Target, phosphoglycerate mutase: MKLYFFRHGRTEWNEEGRIQGANGDSPLLESSIQQLEALGQHLSQTYFDAAYSSDLPRAVHTAQILLKQNQHPITLQETPALREWRLGRLEGRKIMELKALYPEEMRAFRHNLSQFHNNLFDAESLSDTTKRTCDFVKSLKGKELDTVLIVGHGANLTASIRTLLGNKPEELRKNGGLDNASVTILTTDDFEHYHLATWNDTSYLED
Starting antibody Fv, heavy chain then light chain, each numbered sequentially from its own first residue: VH: QVQLVESGAEVKKPGSSVKVSCKASGGSSSMYNLSWVRQAPGRGLEWMGRFIPVLGKTNYAQNFPGRVTITADKSTSTVYMELRSLTSDDTAVYYCARYDPEIDDIVWGQGTMVTVSS VL: AIRMTQSPSTLSASVGDRVTITCRASQTIDKELAWYQQKPGKAPKLLIYDASYRPSGVPSRFSGSGSGTEFTLTISSLQPDDFATYYCQQSDTGPTGTFGQGTRLEIK

Predicted starting complex, target first:
């Protein structure tokens, strides 16, 4: 199976430097909508057997834009399993403020997830977050799908894709994160071993 | 907006120590981290360390091994930086700095000139 | 400790020029980089944090880019007020906040 992962487009809270998580939300920027239309046109001839997204509005809207450009009509399936990391009391707050209050935890969340103490913020654990997303991907086994589109979120997809690739918790942030509207491509035959074909590709967004 | 007021200029002998204060007034909570940064005349900026109020912890730059102590007095909203075993290389302006949410920016103290004369 | 190296050390330019200053980290710091402007006798002023985010009140002619080990500050059209020294800083929330050695931007 070939898995196309997309991080949703850039939102107002992304622009403001605010954490969204699973309970925050903000609309896609108009400039990001235009970039997603171009990305969708670039992928218009790619055949997808199935399309999935997080059920959060920013991810749903991103997926709808990408699929609208495609030559092959396909119905989007939404799932809470692909939601962003629920970040509790960090949600809605500016990253610069949070760094000025909780520097060690912000470092852990951004650079070494094994050191992130989620209970301090009533946030989802690393294991719960990656399990729900990885279990969703593994649930595609036996559905006779060849190429799948998946739209999710930055923190969750970074952690979960690296987990599928066999990285340990302390390694999940080692190669950086995923940019808004980026494309990451995995392949797998057995849903146990995954090959990374492309990581965080934003070349389609160049003007 | 918070204001950061530092203690006055000091002249010190080699081998002695200096303790610079940074008092926060106005603005909101003292929960935000406070950093110390110095600048020798004609030289670049040098981060020395910070105080983390939420954890009651400090972080120190590695280029001051064992020479810097940062302490806080919550009752006076004052943070102190002590630099020990002074040499002429420690002659600098010493700044404190902190985030202020009202302006979404870093606020700096006026700077404290410390001169170490041989 | 992470070493931050700026280039060039000194840059001469004219009003209206596009100016680029580069910062290199000795190991990956992802996007944990800030840019500061400092004028003589003044405290530094934050221009950019998280490699590319501009705080409110900073003019739009300032932009930052990069990740990993290579970072760039760009001034799209130099103004008279922009002649100053510029510093990058590893701005992560860890135990270090290392500054680059600075880039002095002078009138040509």
């Amino acid at each position: 199976m070939k898995l196309y992962f997309f991080r949703h487009g850039r939102t107002e809270w992304n622009e403001e430097g605010r954490i969204q998580g699973a309970n925050g939300d903000s609309p896609l920027l108009e400039s990001s909508i235009q970039q997603l239309e171009a990305l969708g046109q670039h992928l218009s001839q790619t055949y997808f057997d199935a399309a999935y997204s997080s059920d959060l509005p920013r991810a749903v809207h991103t997926a709808q834009i990408l699929l609208k450009q495609n030559q092959h009509p396909i119905t989007l399936q939404e799932t809470p399993a692909l939601r962003e990391w629920r970040l509790g009391r960090l949600e809605g707050r500016k990253i610069m403020e949070l760094k000025a209050l909780y520097p060690e935890e912000m470092r852990a969340f951004r650079h070494n997830l094994s050191q992130f103490h989620n209970n301090l913020f009533d946030a989802e654990s690393l294991s719960d977050t990656t399990k729900r997303t990885c279990d969703f991907v593994k649930s595609l086994k036996g559905k006779e799908l060849d190429t799948v589109l998946i739209v999710g979120h930055g923190a969750n997809l970074t952690a979960s894709i690296r987990t599928l690739l066999g990285n340990k918790p302390e390694e999940l942030r080692k190669n950086g994160g995923l940019d808004n509207a980026s494309v990451t491509i995995l392949t797998t035959d057995d849903f146990e071993h995954y090959h990374l074909a492309t990581w965080n590709d934003t070349s389609y967004l160049e003007d | 907006q918070v204001q950061l007021v530092e203690s006055g200029a000091e002249v010190k002998k080699p081998g002695s120590s200096v303790k610079v204060s940074c008092k926060a007034s106005g603005g909101s909570s003292s929960m935000y981290n406070l950093s110390w940064v110095r600048q020798a005349p004609g030289r670049g900026l040098e981060w020395m360390g910070r105080f983390i109020p939420v954890l009651g912890k400090t972080n120190y730059a590695q280029n001051f091994p064992g020479r810097v102590t940062i302490t806080a007095d919550k009752s006076t909203s004052t943070v102190y930086m002590e630099l020990r075993s002074l040499t002429s290389d420690d002659t600098a302006v010493y700044y404190c700095a902190r985030y202020d949410p009202e302006i979404d920016d870093i606020v700096w103290g006026q700077g404290t000139m410390v001169t170490v004369s041989s | 400790a992470i070493r931050m190296t700026q280039s060039p050390s000194t840059l001469s330019a004219s009003v209206g020029d596009r100016v680029t200053i580069t910062c290199r980290a000795s190991q990956t710091i992802d996007k944990e980089l800030a840019w500061y402007q400092q004028k003589p006798g003044k405290a530094p002023k934050l221009l950019i944090y998280d490699a590319s985010y501009r705080p409110s009140g900073v003019p739009s002619r300032f932009s930052g880019s990069g990740s990993g080990t290579e970072f760039t500050l760009t001034i799209s059209s130099l103004q008279p007020d922009d002649f100053a020294t510029y510093y990058c800083q590893q701005s992560d929330t860890g135990p270090t906040g290392t500054f680059g050695q600075g880039t002095r931007l002078e009138i040509k």
Everything said here about structure and binding is the output of a computer model, and none of it has been measured.

The first mutant combines heavy-chain Y99R in CDR-H3 with light-chain E32S in CDR-L1 and P95V in CDR-L3. It is expected to be a much weaker binder than the starting antibody, which remains the working design. Heavy-chain Y99 had packed against target M96, E97 and A100, while light-chain E32 formed salt bridges with target K99 and R110 and an H-bond to H111. P95 made only slight contact with R107. The model cannot place this mutant reliably, so its new contacts are unknown. Losing the acid at light-chain 32 probably hurts beside two basic residues, but the three replacements cannot be separated.

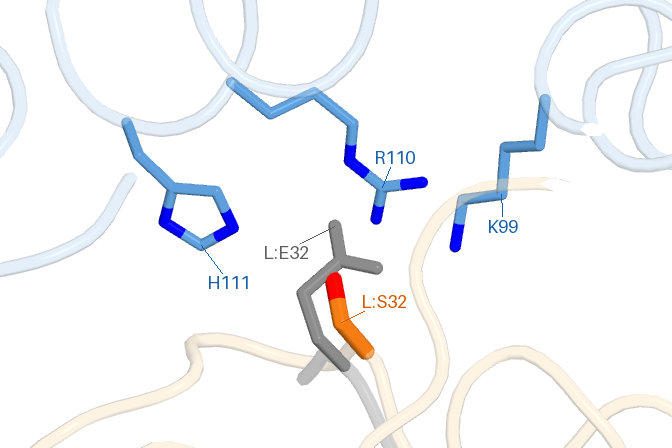
Light-chain E32S, laid onto the earlier design's pose, with the old side chain in gray, the new one in orange and target K99, R110 and H111 in blue. Only one of the repeated predictions is pictured each time, with dashes for its possible hydrogen bonds; the discussion ignores those that don't recur across predictions.

The next mutant has heavy-chain M31V and N33G, both in CDR-H1, and light-chain D92P in CDR-L3. The calculation strongly disfavors it, and the working design is unchanged. The N33 side chain had made H-bonds to the backbone of target K99 and A100 and packed on A100 and P103. G33 keeps only the backbone-to-backbone H-bond with A100, as expected for a residue with no side chain to offer. V31 now packs on L101, while light-chain L46, itself unaltered, loses its packing on M96. The loss at position 33 is a likely contributor, not a proven cause.

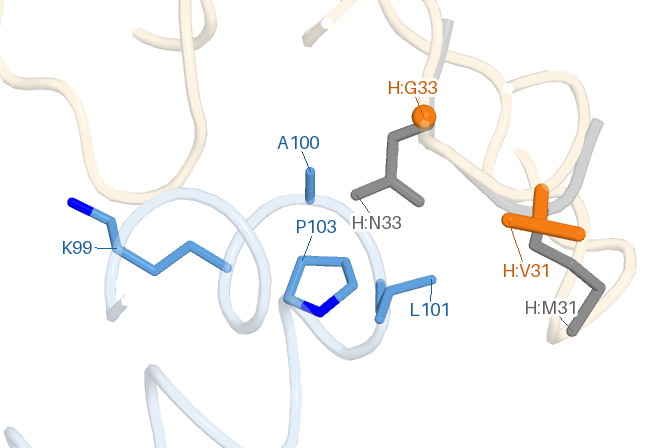
Heavy-chain N33G and M31V, near target K99, A100, L101 and P103.

Three light-chain replacements come together in this mutant: E32D in CDR-L1, D50Y in CDR-L2 and T93A in CDR-L3. Its predicted affinity is about the same as that of the working design, which is kept. D32 retains a salt bridge with target K99 and the H-bond to H111 but loses the one with R110. Y50 gives up D50's salt bridges with K99 and R110, then packs on I95 and R110 and H-bonds to R110. A93 loses T93's H-bonds to the backbone of P103 and R107. The new tyrosine contacts may offset some of the lost charge pairing.

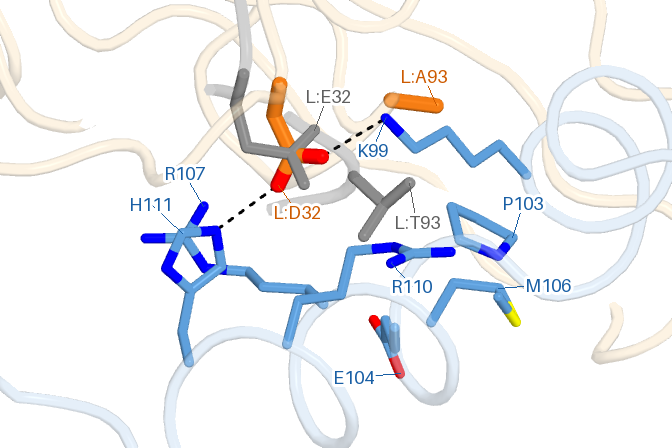
Light-chain E32D and T93A, with target K99, P103, E104, M106, R107, R110 and H111.

Heavy-chain N59K in CDR-H2 is now paired with light-chain D50Q and Y53R, both in CDR-L2. No real change in affinity is expected, so the working design stands. K59 forms a salt bridge with target E104, but neighboring K57 loses its own, so one lysine seems to stand in for another. Q50 only grazes I95, K99 and R110, where D50 had formed salt bridges. R53 trades Y53's H-bond to the backbone of E16 for one to the backbone of N14 and still packs on G17, although it sits near the like-charged R10.

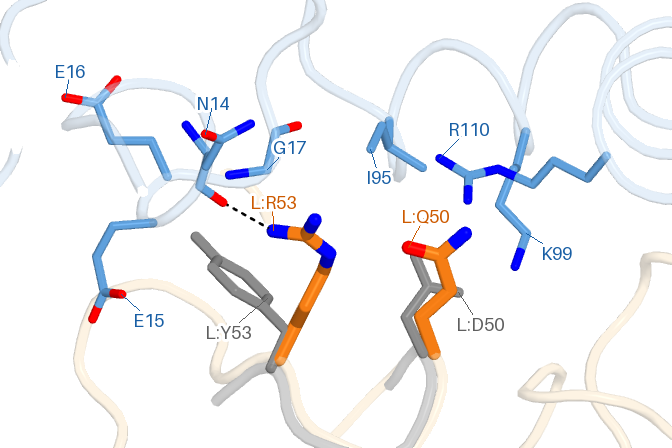
Light-chain Y53R and D50Q, around target N14, E15, E16, G17, I95, K99 and R110.

Another mutant joins heavy-chain D104W in CDR-H3 to light-chain Y49F, a framework position, and G94S in CDR-L3. The calculation neither favors nor disfavors it, and it is not carried forward. W104 still packs on target K94 but cannot keep D104's salt bridge. F49 packs on I95 and K99 as well as M96, the only one of the three that Y49 packed on. S94, like G94, makes little contact with R107. The broader packing by F49 may help balance the lost charge pair.

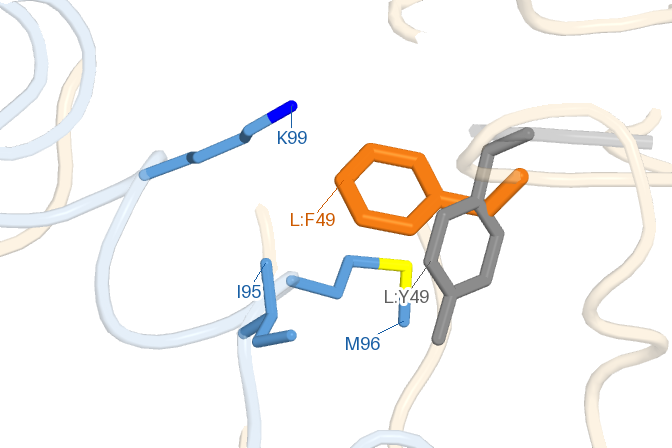
Light-chain Y49F, beside target I95, M96 and K99.

Here all three replacements are in the heavy chain: Y32R in CDR-H1, with D104Q and D105T in CDR-H3. This mutant is expected to be a much weaker binder, and the working design carries on. Y32 had formed an H-bond to target E97 and packed on E97, A100 and L101; D104 had held K94 through a salt bridge. No dependable pose is available for the mutant. Arginine could attract E97 by charge, but it lacks tyrosine's aromatic ring, which may matter here. The loss of D104's charge is a second possible cause.

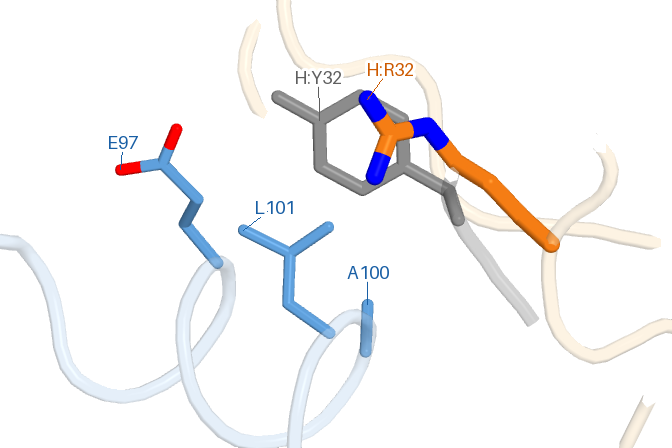
Heavy-chain Y32R, facing target E97, A100 and L101.

A smaller set follows in the heavy chain: Y32A in CDR-H1 and V54F in CDR-H2. Predicted affinity is greatly reduced, and neither replacement is retained. Alanine has neither the ring nor the hydroxyl that Y32 brings to target E97, A100 and L101, a plausible reason for the drop. V54 had packed on Y102, and the larger F54 could also contribute. The pose is again too uncertain to show what either new residue does.

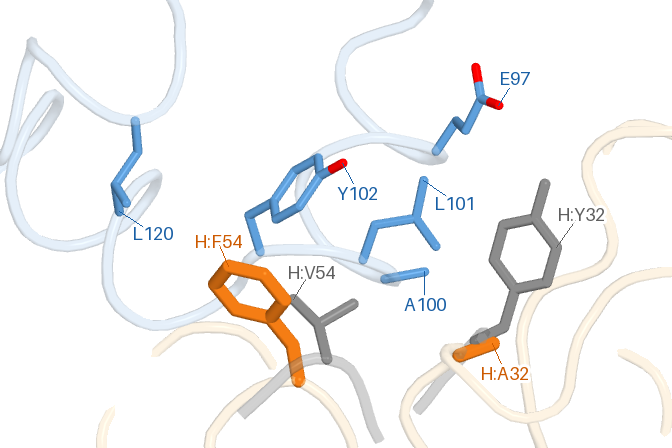
Heavy-chain Y32A and V54F, with target E97, A100, L101, Y102 and L120.

Heavy-chain Y32H is tested alongside light-chain I29L in CDR-L1 and T93P in CDR-L3. The model expects a much weaker binder, leaving the working design in place. Histidine is aromatic, but smaller than tyrosine and without its hydroxyl, so a ring alone may not be enough opposite target E97, A100 and L101. Proline at light-chain 93 also lacks the hydroxyl of T93, which had H-bonded to the backbone of P103 and R107. With no reliable pose, the contributions stay tangled.

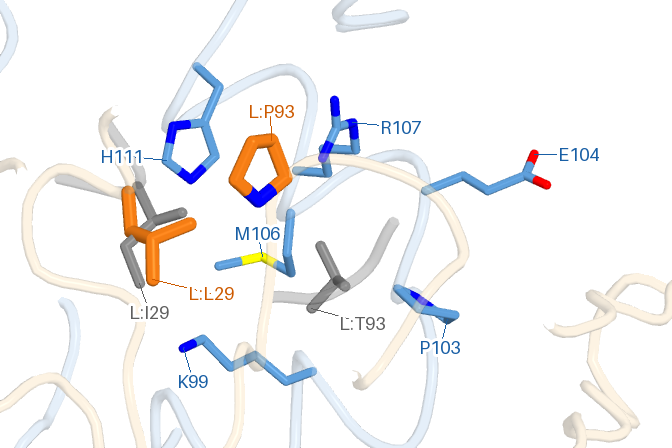
Light-chain T93P and I29L, laid onto the earlier design's pose, near target K99, P103, E104, M106, R107 and H111.

The following mutant has heavy-chain Y32K, light-chain D30P in CDR-L1 and light-chain D92A in CDR-L3. It is strongly disfavored by the calculation, and the working design does not move. Lysine could pair with target E97 by charge, yet it cannot replace tyrosine's aromatic surface. D30 had packed on H111, while D92 made only light contact with R107 and H111. The model offers no trustworthy placement, so blame cannot be assigned to one residue.

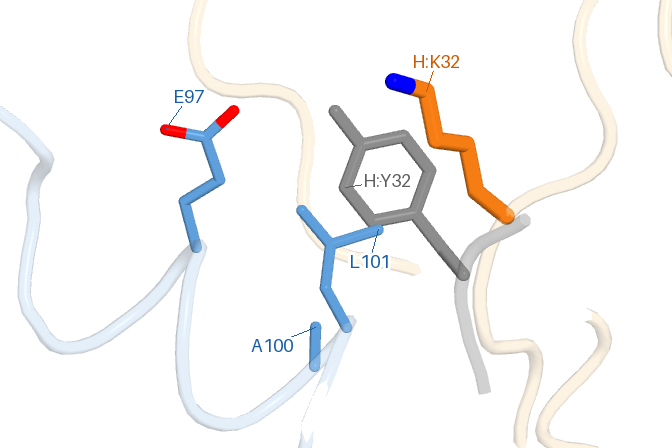
Heavy-chain Y32K, facing target E97, A100 and L101.

Heavy-chain Y32K appears again, now with light-chain D50W in CDR-L2 and G94E in CDR-L3. A much weaker binder is expected, and the working design is retained. The loss of Y32's contacts with target E97, A100 and L101 is common to both Y32K mutants. W50 also removes the acid that paired with K99 and R110, so it may add to the damage. The pose is too uncertain to separate these effects.

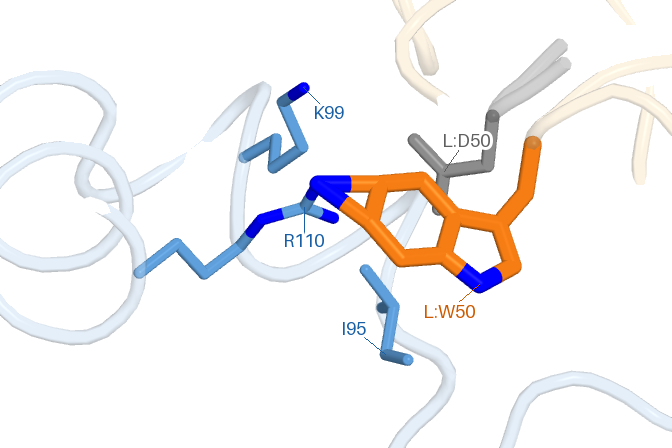
Light-chain D50W, by target I95, K99 and R110.

Heavy-chain Y99P in CDR-H3 is combined with light-chain D30S in CDR-L1. Predicted affinity stays about level, and the working design is kept. P99 packs only on target A100, losing Y99's contacts with M96 and E97, and S30 barely meets H111. Elsewhere, Y32 loses its H-bond to E97 and N33 its H-bond to the backbone of K99. In CDR-H2, I52 and K57 gain packing on E104, and V54 gains packing on L101. These gains may compensate for the losses.

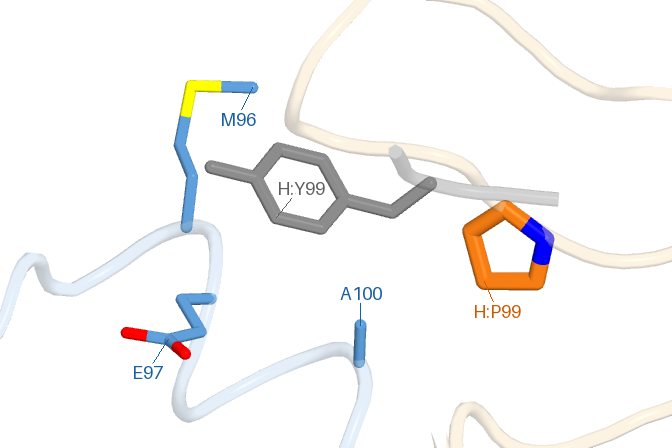
Heavy-chain Y99P, near target M96, E97 and A100.

This mutant carries heavy-chain I52L in CDR-H2 and light-chain T93D in CDR-L3. The calculation sees little difference from the working design, which stays. L52 packs on target P103 just as I52 did, fitting an exchange between two greasy side chains of similar size. D93 touches K99, P103 and R107 only lightly and loses T93's H-bonds to the backbone of P103 and R107, a loss that seems tolerable here.

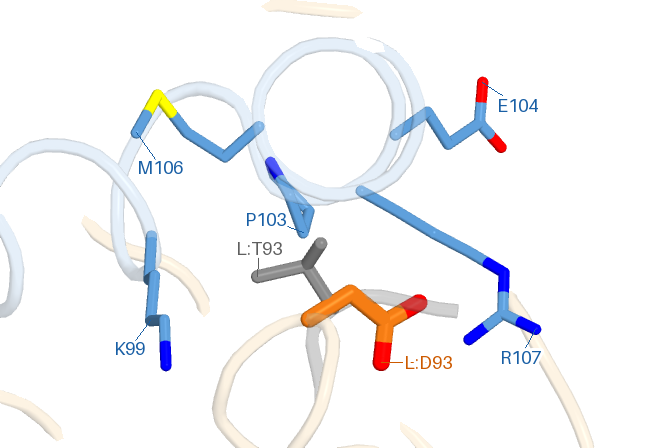
Light-chain T93D, around target K99, P103, E104, M106 and R107.

Both replacements now lie in the CDR3 loops: heavy-chain D104Y and light-chain S91P. The mutant is expected to bind about as well as the working design, which is not replaced. Y104 keeps packing on target K94 but loses D104's salt bridge. Its larger aromatic surface may make up for the missing charge, as could also be true of W104. P91 loses S91's already slight contact with K99.

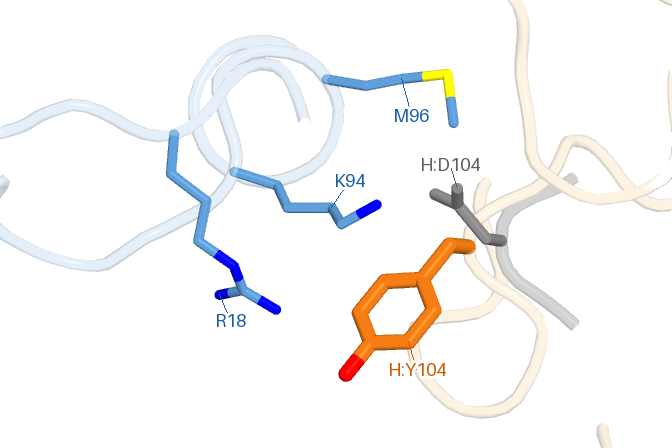
Heavy-chain D104Y, with target R18, K94 and M96.

Two leucines enter the CDR3 loops next, through heavy-chain Y99L and light-chain G94L. The mutant is expected to be a weaker binder, so the working design stays as it was. L99 still packs on target M96 and A100 but not on E97. L94 barely touches M96. Nearby, N33 loses its packing on P103 and L55 its packing on E104, while P101 gains packing on E97 and D92 on R107. Light-chain E32 exchanges its salt bridge with K99 for one with R107. The contacts do not single out a cause.

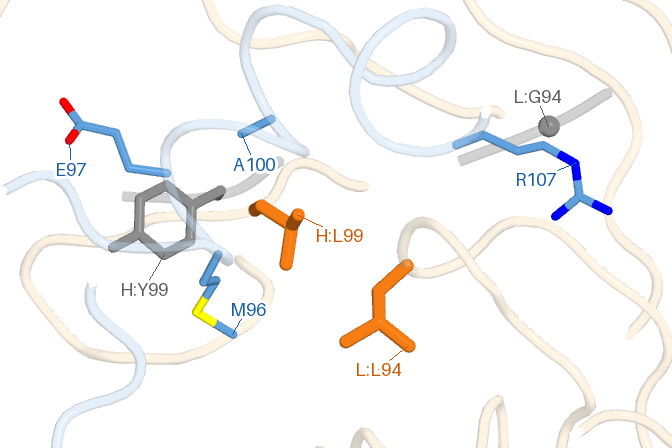
Heavy-chain Y99L and light-chain G94L, near target M96, E97, A100 and R107.

Heavy-chain D104E in CDR-H3 is joined by light-chain E32D in CDR-L1 and S56T in CDR-L2. This mutant is expected to be a stronger binder and becomes the working design, so all three replacements are carried forward. E104 keeps both the packing on target K94 and the salt bridge with it. D32 keeps the salt bridge with R110 and the H-bond to H111, but not the salt bridge with K99. T56 lightly touches K94. Both acid-for-acid exchanges preserve negative charge near basic residues, which may be why they are accepted, but the contacts do not show where the gain arises.

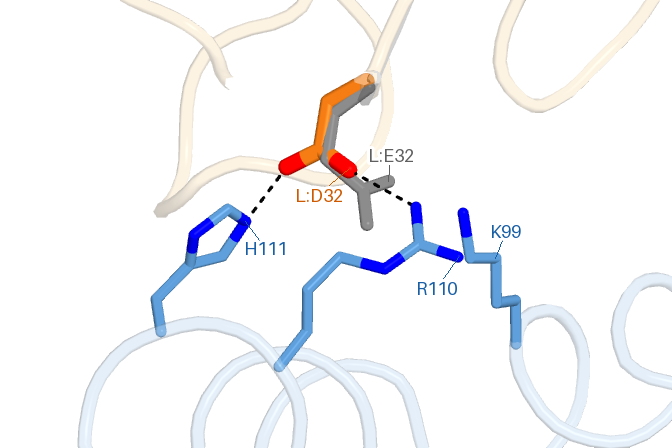
Light-chain E32D, with target K99, R110 and H111.

To that design are added heavy-chain N33D in CDR-H1 and light-chain Y53R in CDR-L2. The calculation favors the pair, which is expected to enhance affinity, and the mutant becomes the new working design. D33 keeps the backbone-to-backbone H-bond with target A100 and packing on that residue, but loses N33's side-chain H-bonds to the backbone of K99 and A100. R53 keeps Y53's packing on G17 and adds an H-bond to the backbone of N14, despite sitting near R10. That added H-bond may help, but the two replacements are not tested apart.

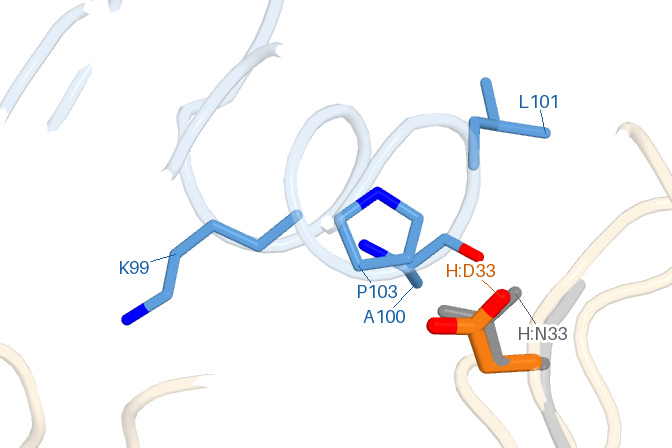
Heavy-chain N33D, near target K99, A100, L101 and P103.

This last mutant is the best design overall, predicted to bind better than the starting antibody. It carries heavy-chain N33D and D104E, with light-chain E32D, Y53R and S56T.
Final design, heavy chain then light chain: VH: QVQLVESGAEVKKPGSSVKVSCKASGGSSSMYDLSWVRQAPGRGLEWMGRFIPVLGKTNYAQNFPGRVTITADKSTSTVYMELRSLTSDDTAVYYCARYDPEIEDIVWGQGTMVTVSS VL: AIRMTQSPSTLSASVGDRVTITCRASQTIDKDLAWYQQKPGKAPKLLIYDASRRPTGVPSRFSGSGSGTEFTLTISSLQPDDFATYYCQQSDTGPTGTFGQGTRLEIK

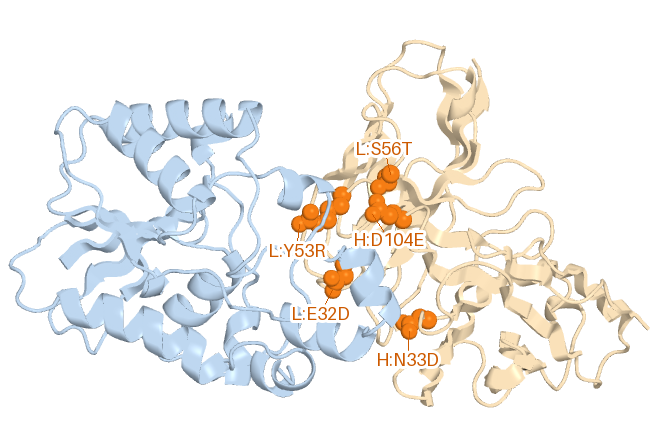
The whole final complex, with the target in pale blue, the binder in pale orange and the side chains that differ from the start as orange spheres.

For this target, the predictions most consistently favor tyrosine at heavy-chain 32, beside target E97, A100 and L101. Every mutant with R, A, H or K there is expected to be much weaker, though each also carries other replacements. Heavy-chain 99 is less clear: Y remains the safest choice, P is tolerated, L accompanies a loss and R a larger one. At heavy-chain 33, N and D are both workable, whereas G appears in a much weaker mutant.

Target K94, K99 and R110 form a basic area that suits acids. The predictions favor E at heavy-chain 104, where W and Y are tolerated, and D at light-chain 32. They also support keeping D at light-chain 50, although Y and Q hold up there. On the other side, target E104 suits a lysine from CDR-H2, at heavy-chain 57 or 59. Greasy side chains fit against P103 at heavy-chain 52, and an aromatic one against M96 at light-chain 49.

Light-chain 53 accepts Y or R, and light-chain 93 tolerates T, A or D. What the predictions advise against is giving up the tyrosine at heavy-chain 32, or removing the acid at light-chain 32, with the caution that the latter was tried only in company.